# Substitutions at the interface of an antibody Fv and an SCP2 domain protein

The target was an SCP2 domain-containing protein from Chloroflexota. Its site was mostly helical, combining hydrophobic side chains with polar and charged ones.

Target sequence: MPVYQSAEQFYTVMKKVFEGVAQQPEHVDAFMHSNLVVRMNVTNPDAEILLDGRQPPLEVFFGPRPGRANIEIALSADLLHALWMGIESTRQAFFDGRIQTRGNLLKAMPLIEVFLAAERIYPSIARDHGLLDQS

Starting Fv: VH: QVQLVQSGAEVKKPGSSVKVSCKASGYNIDRGPINWVRQAPGQGLEWIGQIIDFFNTTNYNAKFQGRVTITVDKSTTTAYMELSSLRSEDTAVYFCAGLTFSKNKYGKEYWGQGTTVTVSS VL: DIQMTQSPSSLSASVGDRVTITCKASQDVNNYLAWYQQKPGKAPKFLIYYASKRSWGVPDRFSGSGSGTDFTLTISSLQPEDFATYFCQQQDDIQITFGQGTKLEIK

All structures and binding outcomes here were predicted by computation, and none was measured. Numbering is sequential along each chain, and residues not labelled heavy-chain or light-chain belong to the target. Each step modified the reference, the best design up to that point, and was compared with it.

## The heavy-chain loops and neighbouring light-chain positions

Step 1 combined heavy-chain Thr57→Ser/Asn104→Gly. The threonine had rested against Leu105, while the asparagine had no stable target contact. The variant was predicted to gain affinity and became the reference. The serine only grazed Leu105, but the glycine backbone hydrogen-bonded to Asp29. A small adjustment of CDR-H3 may have helped, although neither substitution was tested alone.

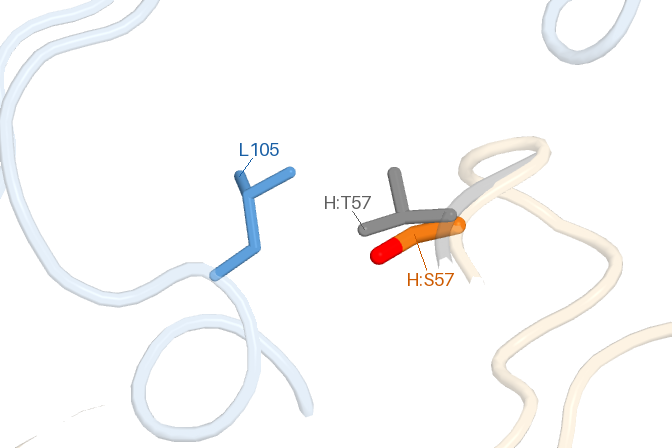
Heavy-chain Thr57→Ser beside Leu105, with the old side chain gray, the new one orange and the target blue. Each close-up shows one of several predicted models, with close polar atoms joined by dashes; the description keeps to bonds found in a majority of the models.

Step 2 paired heavy-chain Gly32→Thr with light-chain Tyr49→Thr, at positions that had lightly touched Met109 and His33, respectively. The complex was predicted to bind far less tightly than the reference. No reliable pose emerged, leaving the cause unclear.

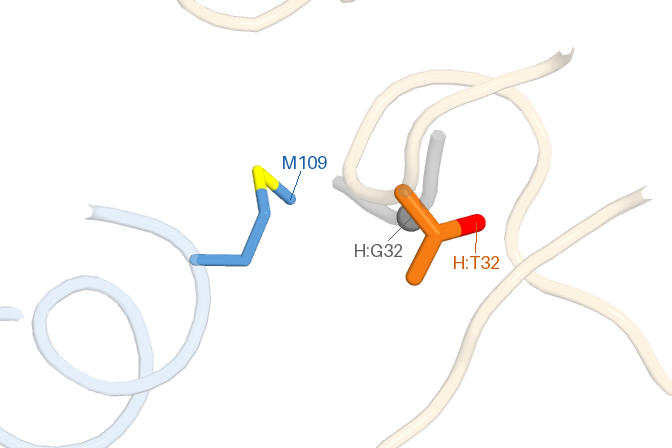
Heavy-chain Gly32→Thr beside Met109.

Step 3 introduced heavy-chain Phe55→Met and light-chain Tyr50→Arg/Ile94→Leu. The phenylalanine had nestled among Phe94, Leu105, Ala108, Met109 and Ile112; the tyrosine had hydrogen-bonded to Asn35, and the isoleucine had grazed target Asn104. The variant showed greatly reduced predicted binding and could not be placed with confidence. Flexible methionine may have filled the hydrophobic patch less well than a phenyl ring, but the light-chain substitutions could also have been responsible.

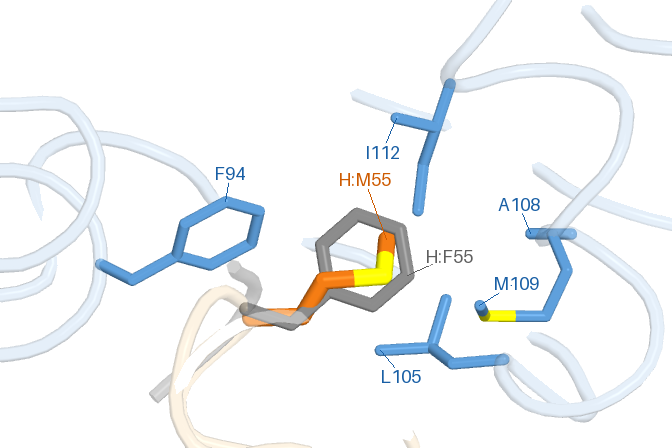
Heavy-chain Phe55→Met among Phe94, Leu105, Ala108, Met109 and Ile112.

Step 4 combined heavy-chain Tyr106→Lys with light-chain Ile94→Arg. The tyrosine had lain against Ala30 and Pro110, and the isoleucine near target Asn104. The pair made predicted binding much weaker. No dependable pose resulted, but replacing two largely nonpolar side chains with positive charges plausibly sacrificed packing and made burial costlier.

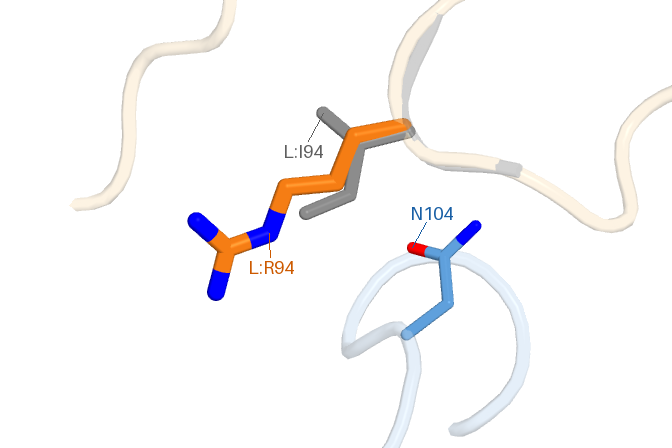
Light-chain Ile94→Arg near target Asn104, with the variant overlaid on the reference pose.

Step 5 made heavy-chain Phe55→His in the hydrophobic patch around Phe94 and Ile112, with light-chain Tyr49→Gln at a marginal His33 contact. The variant was predicted to lose much of its affinity. Its placement was uncertain, though the smaller, more polar histidine ring probably suited that patch poorly.

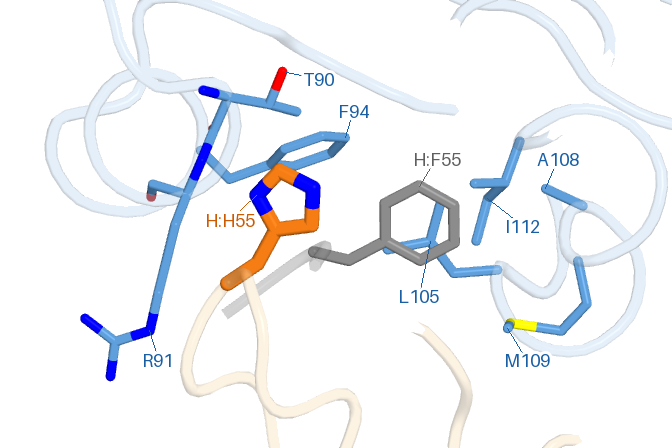
Heavy-chain Phe55→His near Phe94, Leu105, Met109 and Ile112, with the variant overlaid on the reference pose.

Step 6 paired heavy-chain Ile52→Val with light-chain Asp92→Tyr. The isoleucine had packed against Leu106 and Met109, and the aspartate had held Lys107 through a salt bridge and a backbone hydrogen bond. The modelled complex bound less tightly than the reference. Valine merely brushed Leu106, and tyrosine lost both links to Lys107. Either the thinner packing or the missing charge pair could explain the decline.

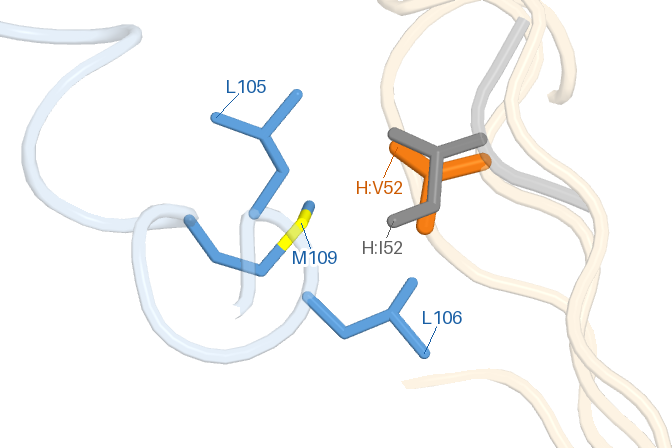
Heavy-chain Ile52→Val beside Leu105, Leu106 and Met109.

Step 7 changed CDR-H1 with heavy-chain Arg31→Ile/Gly32→Ala. The arginine had leaned on Leu116, and the glycine had skimmed Met109. The variant showed reduced predicted binding. Both new residues made only glancing contact with Met109, suggesting that isoleucine lacked the reach to replace arginine against Leu116.

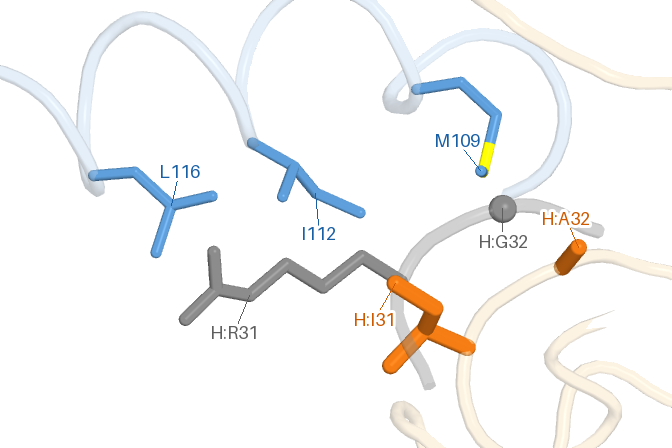
Heavy-chain Arg31→Ile/Gly32→Ala with Met109, Ile112 and Leu116.

Step 8 introduced heavy-chain Phe55→Trp/Phe101→Val. The first ring had occupied the patch around Phe94, and the second had covered Ala30, Met109 and Pro110. Together the substitutions made computed binding much weaker, with no trustworthy pose. Tryptophan may have been too bulky for one site, or valine too small for the other.

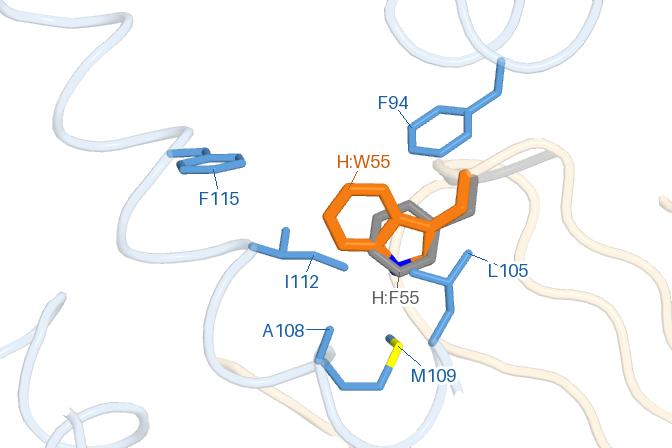
Heavy-chain Phe55→Trp among Phe94, Leu105, Ala108, Met109, Ile112 and Phe115.

Step 9 combined heavy-chain Gly104→Leu, at the backbone bond to Asp29, with light-chain Ile94→Tyr, at the faint contact with target Asn104. The variant was predicted to lose affinity. Its pose was too uncertain to show why.

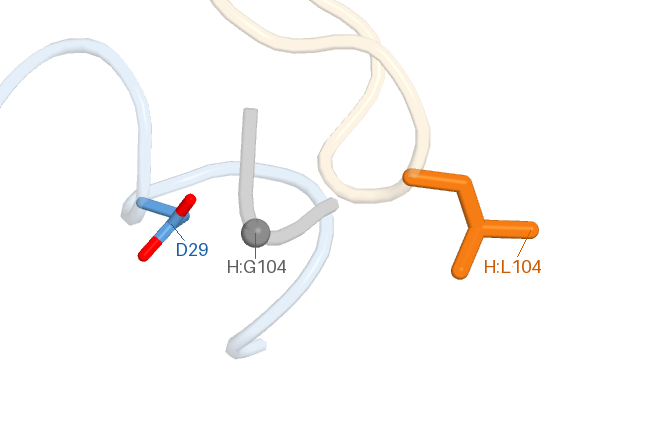
Heavy-chain Gly104→Leu near Asp29, with the variant overlaid on the reference pose.

## Around Arg91, Phe95 and Met109

Step 10 made heavy-chain Gly32→Phe/Asn56→Asp. The glycine had just reached Met109, while the asparagine had hydrogen-bonded to Arg91 and packed against it and Phe95. The complex was expected to bind less tightly than the reference. The new ring lay on Met109, the aspartate retained only Phe95, and heavy-chain Arg31 left Leu116. Aspartate formed no salt bridge with Arg91, so an unpaired charge beside an aromatic surface may have been costly, as may a shift in CDR-H1.

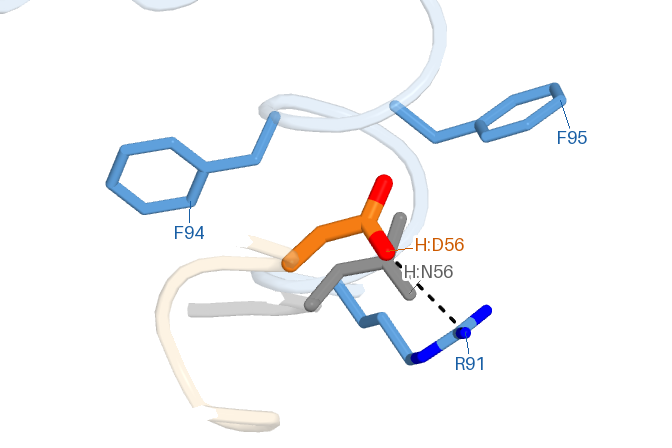
Heavy-chain Asn56→Asp beside Arg91, Phe94 and Phe95.

Step 11 joined heavy-chain Asn56→Ser/Lys103→Pro with light-chain Ile96→Leu. The asparagine had engaged Arg91 and Phe95, whereas the lysine and isoleucine had only grazed Asp29 and Leu106, respectively. The variant showed improved predicted binding and became the reference. Serine gave up the Arg91 bond and settled against Phe94 and Phe95, proline had no persistent contact, and leucine brushed target Asn104. A compact, neutral residue may have fitted the two rings better, and proline may have stiffened CDR-H3.

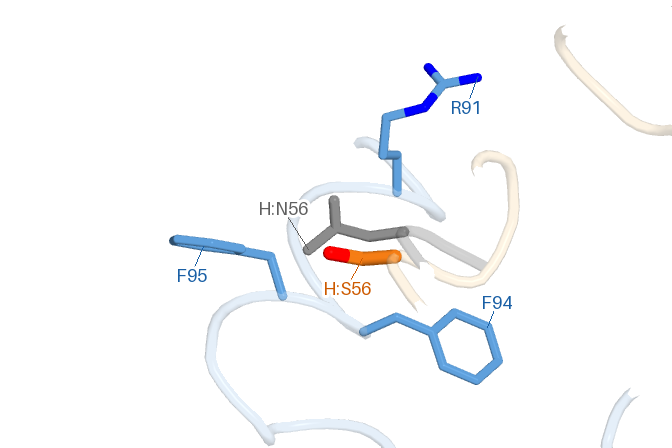
Heavy-chain Asn56→Ser beside Arg91, Phe94 and Phe95.

Step 12 introduced heavy-chain Gly32→Ser/Ser56→Leu and light-chain Tyr50→Ala. The glycine had bordered Met109, the serine had touched Phe94 and Phe95, and the tyrosine had rested on Asn35. The set made predicted binding much weaker and yielded no reliable pose. Crowding by leucine, removal of the tyrosine ring and loss of glycine's backbone freedom were all plausible causes.

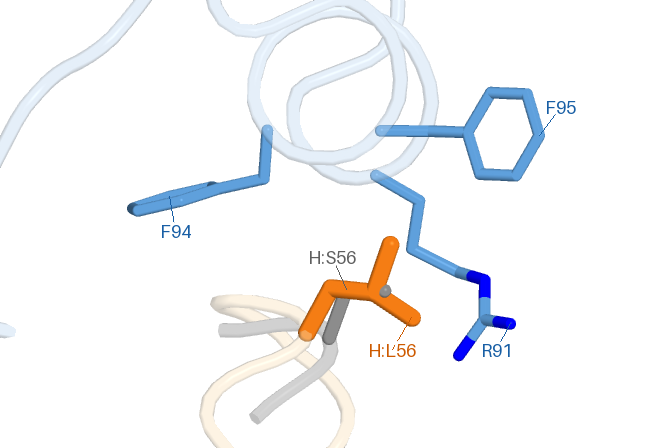
Heavy-chain Ser56→Leu beside Arg91, Phe94 and Phe95.

Step 13 made heavy-chain Pro33→Ala/Asp53→Leu. The proline had contacted Leu106 and Met109, and the aspartate had formed a salt bridge with Arg91. The variant was predicted to gain substantial affinity and became the reference. Alanine kept Met109, while leucine scarcely reached Arg91. Nearby, heavy-chain Arg31 paired with Glu113 and heavy-chain Phe54 met Leu116, although heavy-chain Phe55 lost Met109. Removing a rigid proline and a charge may have let the loops settle better, but the contacts did not explain the size of the gain.

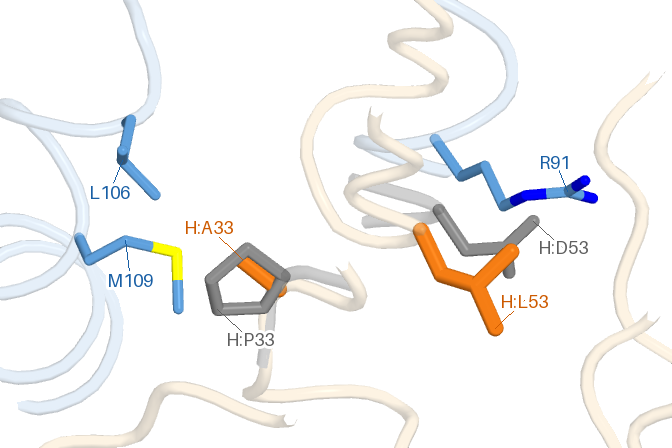
Heavy-chain Pro33→Ala/Asp53→Leu with Arg91, Leu106 and Met109.

## The light-chain loops at His33 and Lys107

Step 14 introduced light-chain Lys53→Tyr/Ile94→Val, replacing residues in marginal contact with His33 and target Asn104, respectively. The modelled complex bound more tightly than the reference and replaced it. The new tyrosine packed against His33, light-chain Tyr50 gained His33 and Pro110, and valine stayed peripheral. Aromatic packing around the histidine probably helped, outweighing the loss of the salt bridge between heavy-chain Arg31 and Glu113.

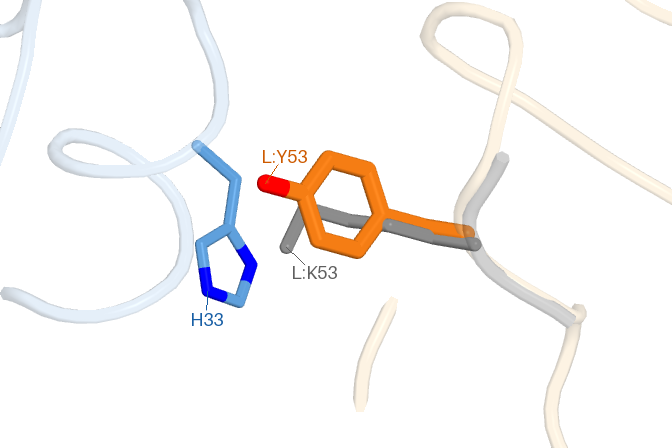
Light-chain Lys53→Tyr beside His33, with the earlier binder overlaid on the new pose.

Step 15 made light-chain Asn31→Gln/Tyr32→Phe/Gln91→Phe. The asparagine had skirted His33 through Asn35. The tyrosine had hydrogen-bonded to the backbone of Ser34 and Asn35 and touched Lys107, and the glutamine had met Leu106 and made a backbone bond to target Asn104. The variant showed essentially unchanged predicted binding and was not retained. The new glutamine contacted Asn35 and both rings met Lys107, with light-chain Phe32 also reaching Leu36 and Asn70. Added packing apparently balanced the lost hydrogen bonds.

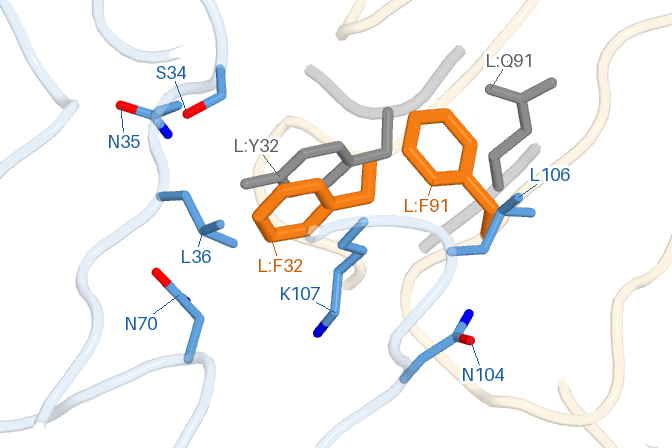
Light-chain Tyr32→Phe/Gln91→Phe with target Ser34, Asn35, Leu36, Asn70, Asn104, Leu106 and Lys107.

## Around Ile112, Leu116 and Glu26

Step 16 introduced heavy-chain Phe54→Pro/Gly104→Leu. The ring had spanned Thr90, Phe94, Ile112 and Phe115, and the glycine had shared a backbone-to-backbone hydrogen bond with Glu26. The pair made predicted binding much weaker. Proline reached only Met109 and Ile112, leucine found no stable partner, and light-chain Tyr50 slipped from His33 and Ser34 to Asn35. Loss of the broad aromatic contact was a likely contributor.

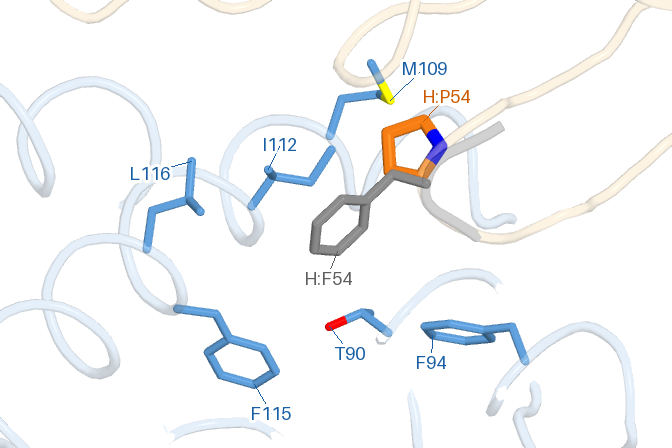
Heavy-chain Phe54→Pro among Thr90, Phe94, Met109, Ile112, Phe115 and Leu116.

Step 17 combined heavy-chain Arg31→Leu/Gly104→Tyr with light-chain Asp93→Thr. The arginine had rested on Leu116, while the glycine and aspartate had made backbone bonds to Glu26 and target Asn104, respectively. The variant was predicted to keep about the same affinity, and the reference stood. Leucine and threonine preserved their predecessors' contacts, but tyrosine only grazed Ala30. CDR-H3 seemed to compensate: heavy-chain Pro103 lost its packing, while heavy-chain Ser102 engaged Glu113 and heavy-chain Lys105 met Asp29.

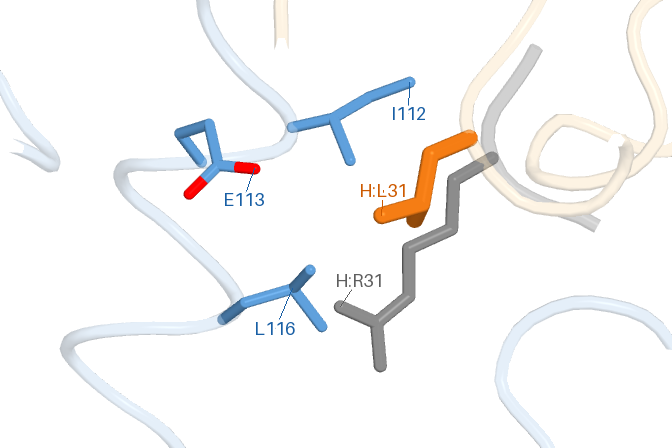
Heavy-chain Arg31→Leu beside Ile112, Glu113 and Leu116.

## The interface as a whole

The best design came from step 14 and was predicted to bind far better than the starting Fv, in a confidently modelled pose. It carried heavy-chain Pro33→Ala/Asp53→Leu/Asn56→Ser/Thr57→Ser/Lys103→Pro/Asn104→Gly and light-chain Lys53→Tyr/Ile94→Val/Ile96→Leu.

Final Fv: VH: QVQLVQSGAEVKKPGSSVKVSCKASGYNIDRGAINWVRQAPGQGLEWIGQIILFFSSTNYNAKFQGRVTITVDKSTTTAYMELSSLRSEDTAVYFCAGLTFSPGKYGKEYWGQGTTVTVSS VL: DIQMTQSPSSLSASVGDRVTITCKASQDVNNYLAWYQQKPGKAPKFLIYYASYRSWGVPDRFSGSGSGTDFTLTISSLQPEDFATYFCQQQDDVQLTFGQGTKLEIK

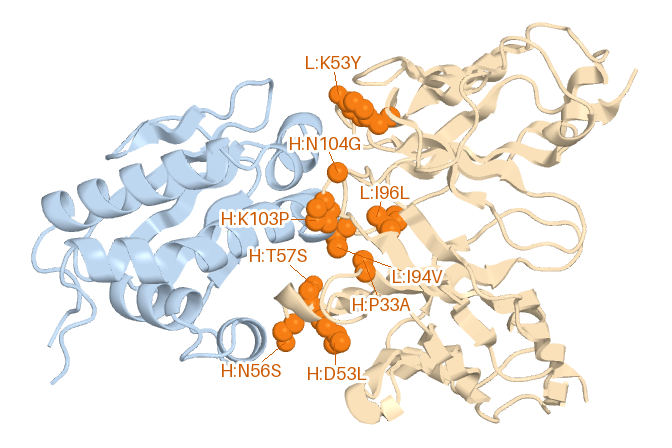
The final complex, with the target pale blue, the binder pale orange and side chains that differ from the start as orange spheres.

Because substitutions always came in groups, preferences at single positions remained inferences. The predictions favored a hydrophobic core, with phenylalanines at heavy-chain 54 and 55 against Phe94 and Ile112, another at heavy-chain 101 over Pro110, and isoleucine at heavy-chain 52 on Leu106 and Met109. Around it, they favored glycine, alanine and serine at heavy-chain 32, 33 and 56, leucine over aspartate at heavy-chain 53, and a side chain at heavy-chain 31 able to reach Leu116. In CDR-H3, heavy-chain Pro103 and Gly104 suited the edge near Glu26, although the glycine was replaceable in one combination.

On the light-chain side, the predictions favored tyrosines at positions 50 and 53 against His33, aspartate at 92 opposite Lys107, and CDR-L3 backbone bonds to target Asn104. They disfavored combinations that replaced the core phenylalanines, added a side chain at heavy-chain 32, put bulk or negative charge at heavy-chain 56, or placed large residues at light-chain 94.